User: The target is a RelE family toxin from a type II toxin-antitoxin system of Rhodoluna limnophila.

Target sequence: MPQYTVEYRASAQRALLTELPLKIALAAEAFINGPLRENPQRVGKKLGKEFSRLWSARLATYRIIYEIREEQIVIVVVDVRHRAHVYAARRITG

Starting nanobody: EVQLVESGGGLVQPGGSLRLSCAASGFTFSEHYMSWVRQAPGKGLEWVSYITALLGLTNYADSVKGRFTISRDNSKNTLYLQMNSLRAEDTASYYCARNGDYPYSFDVWGQGTLVTVSS

Where is the site?

Advisor: It is a mostly helical patch, with target Leu16, Leu17, Leu22 and Leu26 beside acidic Glu29. All structures and binding effects here are computed, not measured. Numbering is sequential along each chain; replaced residues are the binder's, and those they touch are the target's.

User: What about serine in place of Thr52 and lysine in place of Gly100?

Advisor: In CDR2, Thr52 touches Leu17 and hydrogen-bonds to Glu29; in CDR3, Gly100 grazes Leu22. Predicted binding is stronger, making this the parent for the next step. Ser52 keeps only the hydrogen bond, and Lys100 stays peripheral. The gain may be indirect: binder Tyr33 adds packing, and binder Asp101 forms a backbone hydrogen bond with Leu22.

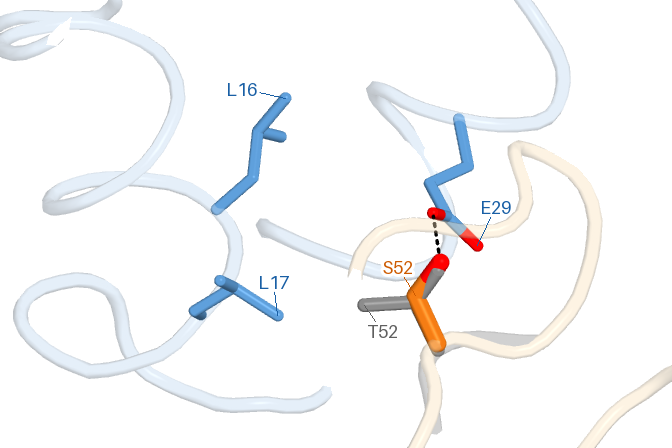
Serine (orange) in place of Thr52 (gray), with target Leu17 and Glu29 (blue). Each close-up shows one of several predicted models, with close polar atoms joined by dashes; the text counts only contacts that most of the models share.

User: And serine in place of Lys100, with tyrosine in place of Pro103?

Advisor: Lys100 skims Leu22, while Pro103 rests on Thr18. This is expected to be a stronger binder and becomes the parent. Tyr103 covers Leu17, Thr18 and Leu22 and hydrogen-bonds to Leu20's backbone. That plausibly outweighs losses such as binder Asp101's bond, though Ser100 may contribute.

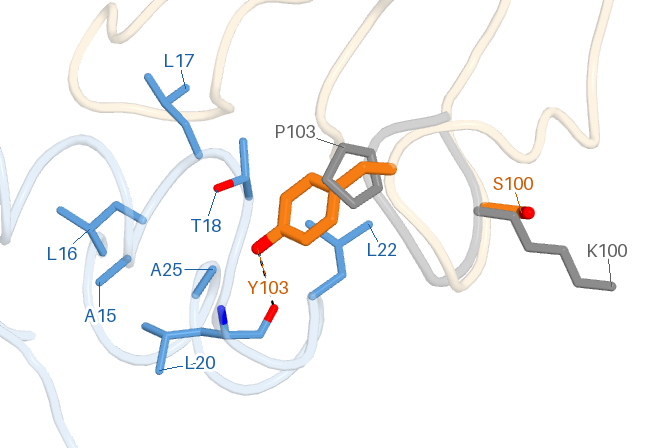
Tyrosine in place of Pro103 and serine in place of Lys100, with target Thr18, Leu20 and Leu22.

User: Threonine in place of Ser52, phenylalanine in place of Leu54 and tyrosine in place of Phe106?

Advisor: Ser52 bonds to Glu29, Leu54 lies against Glu29 and Ala30, and Phe106 has no lasting contact. Predicted binding is weaker, so the parent stays. Phe54 reaches Asn33 while binder Leu55 loses it, suggesting crowding, but no replacement is isolated.

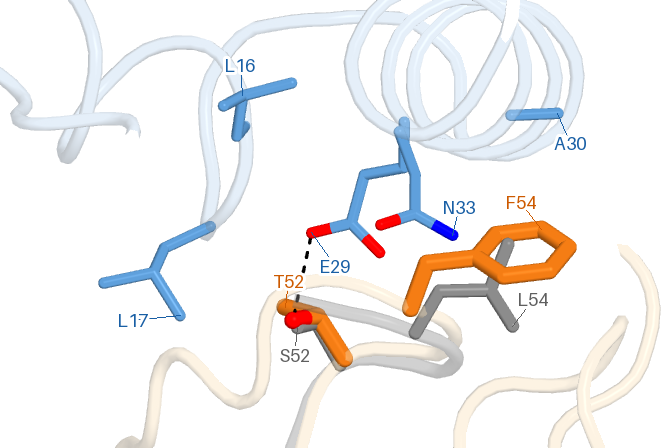
Phenylalanine in place of Leu54 and threonine in place of Ser52, with target Glu29 and Asn33.

User: What does tyrosine in place of Leu57 do?

Advisor: Leu57 nestles among Tyr8, Leu16 and Leu17. Predicted binding is far weaker, and leucine stays. No reliable pose emerges; perhaps the ring is too bulky for this hydrophobic spot.

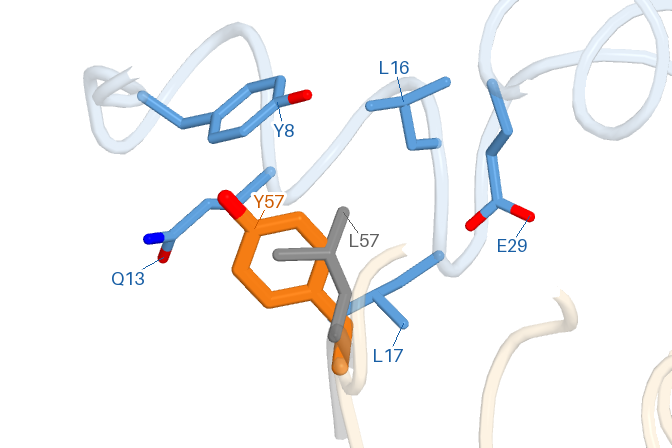
Tyrosine in place of Leu57, with target Tyr8, Leu16 and Leu17.

User: Threonine in place of Ala53, plus tryptophan in place of Thr58?

Advisor: Ala53's backbone bonds to Glu29, and Thr58 brushes Leu17. The variant is expected to be a much weaker binder and is dropped. Its placement is uncertain; either larger side chain could disturb CDR2.

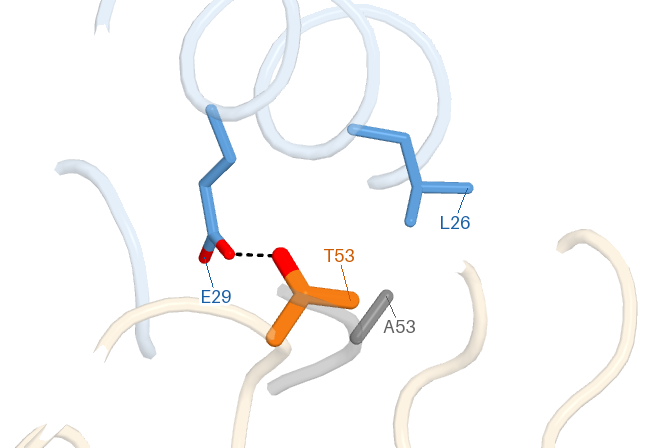
Threonine in place of Ala53, with target Leu26 and Glu29.

User: How about arginine in place of Tyr50?

Advisor: Tyr50 leans on Leu17 and hydrogen-bonds to its backbone. Predicted binding is stronger, and arginine carries forward. It keeps the bond without the packing, while binder Asn59 meets Leu17 and binder Leu55 regains a backbone bond to Glu29. A flexible donor may let CDR2 settle better.

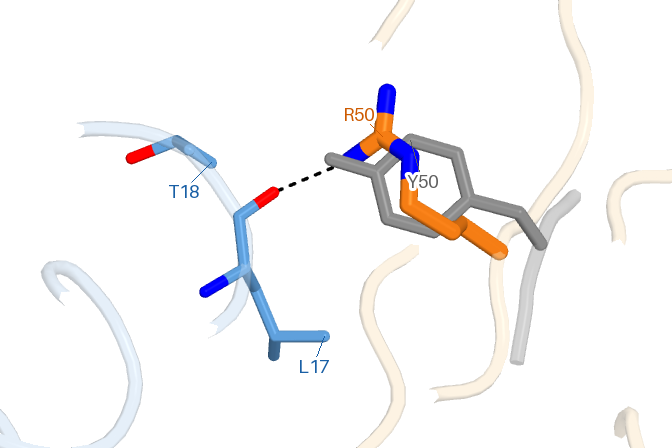
Arginine in place of Tyr50, with target Leu17 and Thr18.

User: Valine in place of Thr58?

Advisor: Thr58 hardly reaches Leu17. Predicted binding is about the same, so the parent stands. Valine is equally peripheral, which probably explains why losing the hydroxyl matters little.

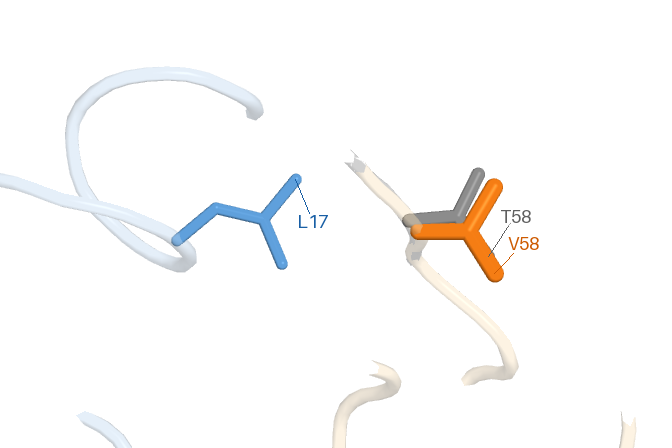
Valine in place of Thr58, with target Leu17.

User: Glycine in place of Leu57, together with tyrosine in place of Asn99?

Advisor: Leu57 contacts Tyr8, Leu16 and Leu17; Asn99 grazes Leu22. With far weaker predicted binding, the pair is discarded. There is no dependable pose to inspect. Glycine would remove hydrophobic packing, and tyrosine might crowd CDR3.

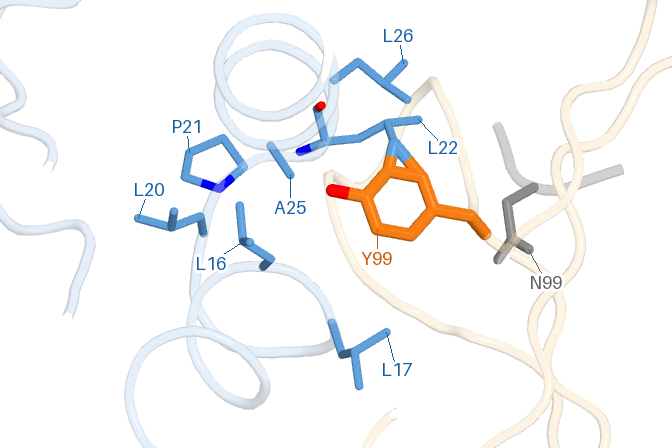
Tyrosine in place of Asn99, with target Leu22 and Leu26.

User: Isoleucine in place of Glu31?

Advisor: Glu31, in CDR1, only skims Leu26. Predicted binding is essentially unchanged, and glutamate stays. Isoleucine makes similarly little contact, so its hydrophobic surface probably goes unused.

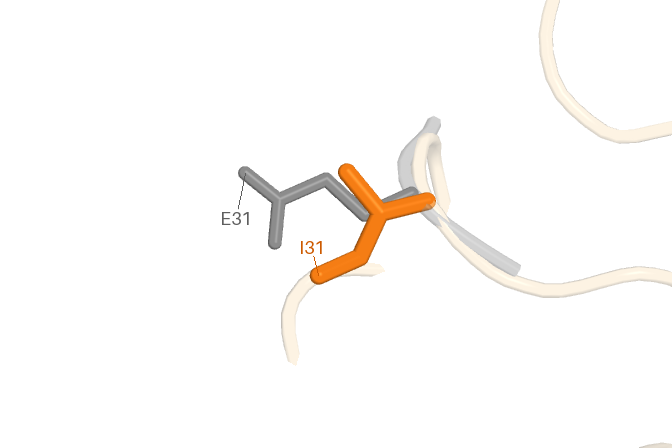
Isoleucine in place of Glu31, with no target residue near enough to draw.

User: What of tyrosine in place of Leu54 and isoleucine in place of Thr58?

Advisor: Leu54 sits against Glu29 and Ala30, while Thr58 brushes Leu17. This is expected to be a weaker binder and is set aside. Both positions keep their contacts; binder Tyr33 gains a bond to Glu29, and binder Asn59 loses Leu17. The contacts offer no clear explanation.

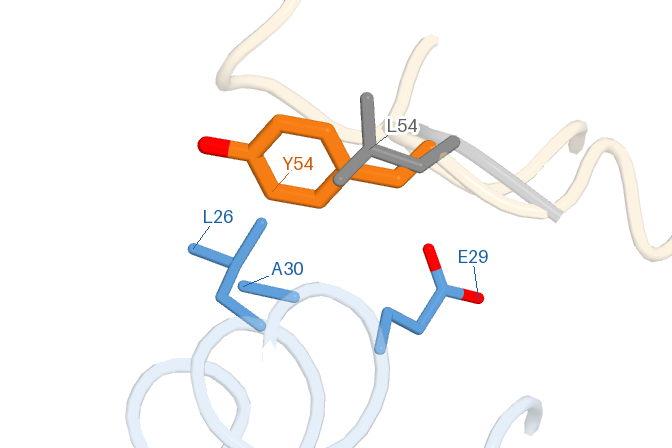
Tyrosine in place of Leu54, with target Glu29 and Ala30.

User: Serine in place of Tyr33, with valine in place of Leu55?

Advisor: Tyr33 bonds to Leu16's backbone and touches Leu22, Leu26 and Glu29. Leu55 contacts Tyr8, Glu29, Ile32 and Asn33. Predicted binding is much weaker, leaving the parent in place. No pose is trustworthy; shrinking both side chains probably removes too much packing.

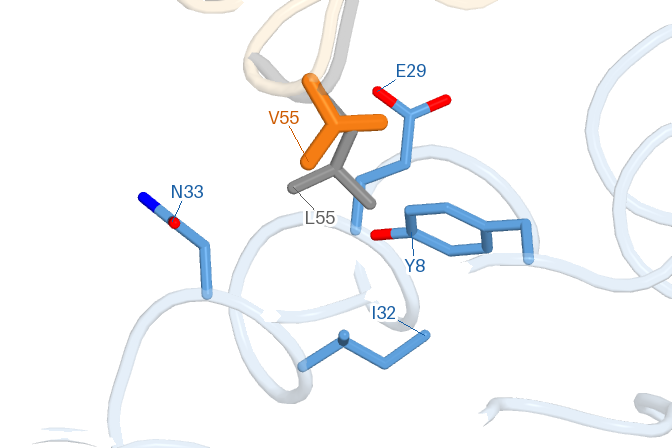
Valine in place of Leu55, with target Tyr8, Ile32 and Asn33.

User: Threonine in place of Ser52, valine in place of Thr58 and glycine in place of Tyr102?

Advisor: Ser52 bonds to Glu29; Thr58 and Tyr102 graze Leu17 and Leu22, respectively. Predicted binding is stronger, giving a new parent. Thr52 keeps the bond and adds packing against Leu17 and Glu29, while the others remain marginal. Valine alone was neutral, so threonine's methyl group or Gly102 may be responsible.

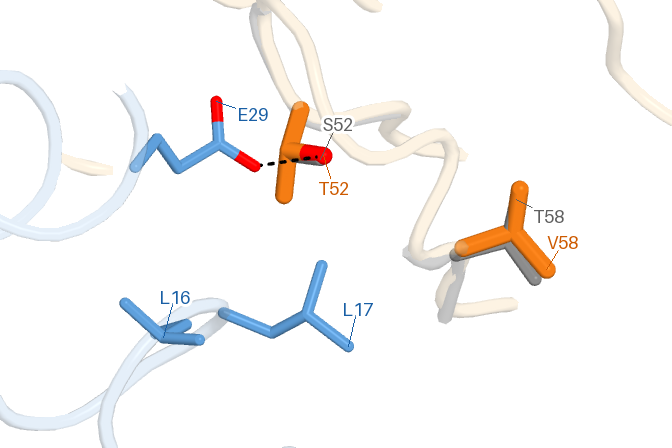
Threonine in place of Ser52 and valine in place of Thr58, with target Leu17 and Glu29.

User: Alanine in place of Tyr33, leucine in place of Thr52 and glycine in place of Leu54?

Advisor: Tyr33 bonds to Leu16 and covers nearby leucines, Thr52 bonds to Glu29, and Leu54 touches Glu29 and Ala30. The result is expected to be a weaker binder and is not kept. Leu52 spreads across Leu16, Leu17 and Leu26, perhaps partly offsetting the lost side-chain hydrogen bonds and the packing that Ala33 and Gly54 give up.

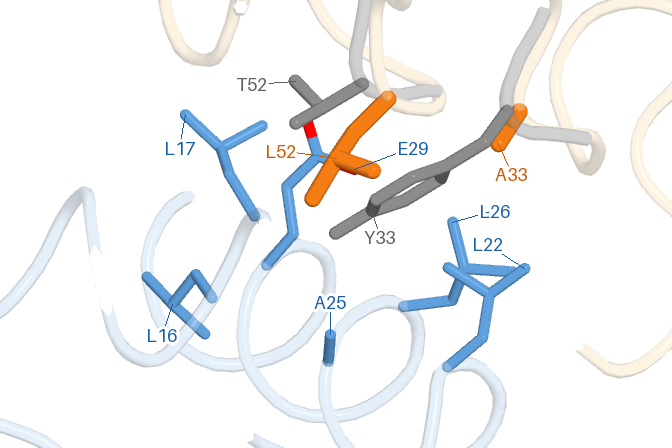
Leucine in place of Thr52 and alanine in place of Tyr33, with target Leu16, Leu26 and Glu29.

User: Histidine in place of Arg50 and asparagine in place of Thr52?

Advisor: Arg50 bonds to Leu17's backbone; Thr52 touches Leu17 and bonds to Glu29. Predicted binding hardly changes, so the parent remains. Asn52 loses Leu17, but both hydrogen bonds survive, suggesting other donors can serve.

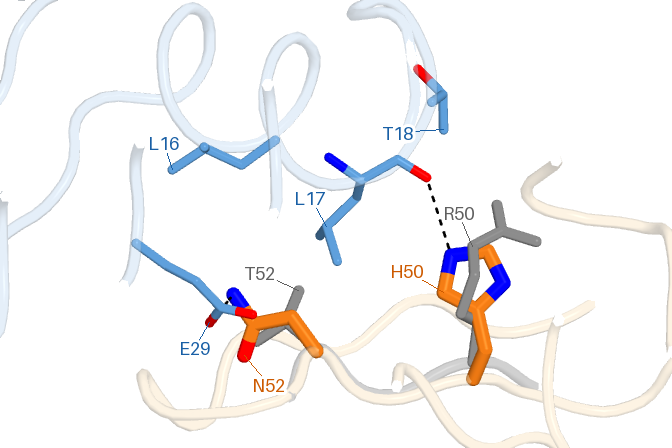
Asparagine in place of Thr52 and histidine in place of Arg50, with target Leu17 and Glu29.

User: And tyrosine in place of Arg50?

Advisor: Arg50's contact is that bond to Leu17. Predicted binding is weaker, and arginine stays. Tyrosine keeps the bond and adds packing, but binder Thr52 and Asn59 lose Leu17, and binder Tyr103 loses packing against Leu20. The ring may hold its neighbours away.

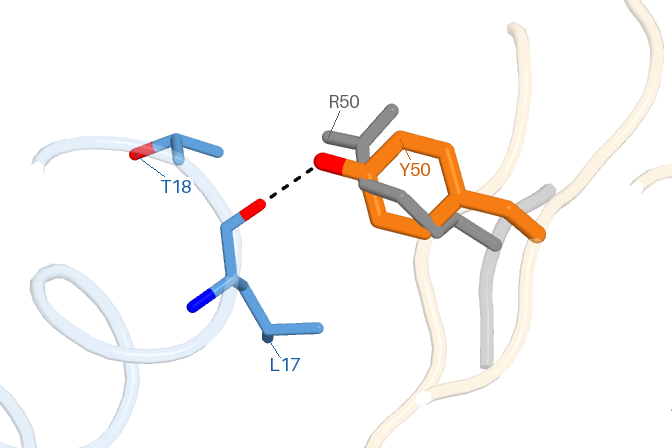
Tyrosine in place of Arg50, with target Leu17 and Thr18.

User: Phenylalanine in place of Leu54, valine in place of Leu55 and threonine in place of Val58?

Advisor: Leu54 touches Glu29 and Ala30; Leu55 spans Tyr8, Glu29, Ile32 and Asn33; Val58 skims Leu17. Predicted binding is weaker, so the parent holds. Phe54 loses Ala30 and the shorter Val55 loses Ile32 and Asn33, either of which could contribute.

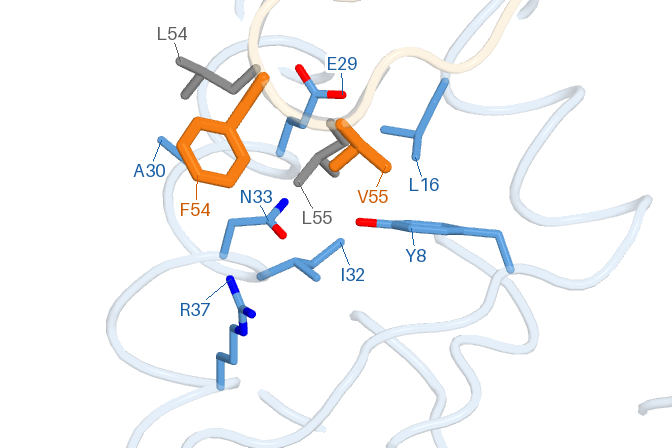
Valine in place of Leu55 and phenylalanine in place of Leu54, with target Ala30, Ile32 and Asn33.

User: Which design is best overall?

Advisor: The current parent, expected to be a far stronger binder than the start. It differs by Arg50, Val58, Ser100, Gly102 and Tyr103.

Final sequence: EVQLVESGGGLVQPGGSLRLSCAASGFTFSEHYMSWVRQAPGKGLEWVSRITALLGLVNYADSVKGRFTISRDNSKNTLYLQMNSLRAEDTASYYCARNSDGYYSFDVWGQGTLVTVSS

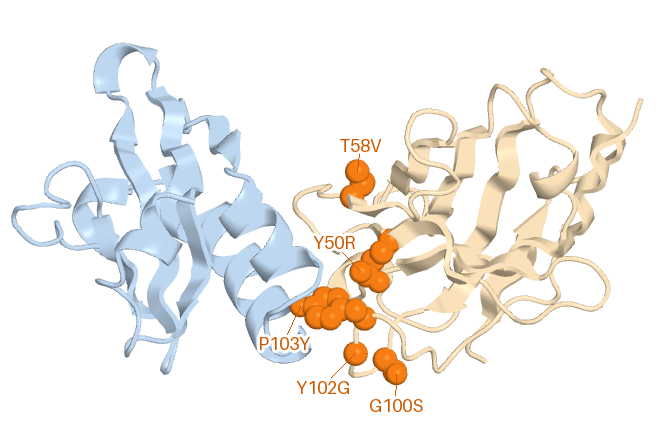
The final complex, target pale blue and binder pale orange, with changed side chains as orange spheres.

User: What does this target want from a binder?

Advisor: The predictions favor hydrophobic packing anchored by hydrogen bonds. Target Glu29 is held by a small polar side chain at binder position 52 and the backbone of positions 53 to 55. Binder leucines at 54, 55 and 57 supply packing, while tyrosines at 33 and 103 cover target leucines and bond to the target's backbone. Position 50 suits a donor, with arginine favored over tyrosine.

The predictions argue against tyrosine at 57. From combined replacements only, they also caution against aromatics at 54, shrinking 33, 55 or 57, and enlarging 53, 58 or 99. Isoleucine at 31 or valine at 58, both on the rim, offers little alone.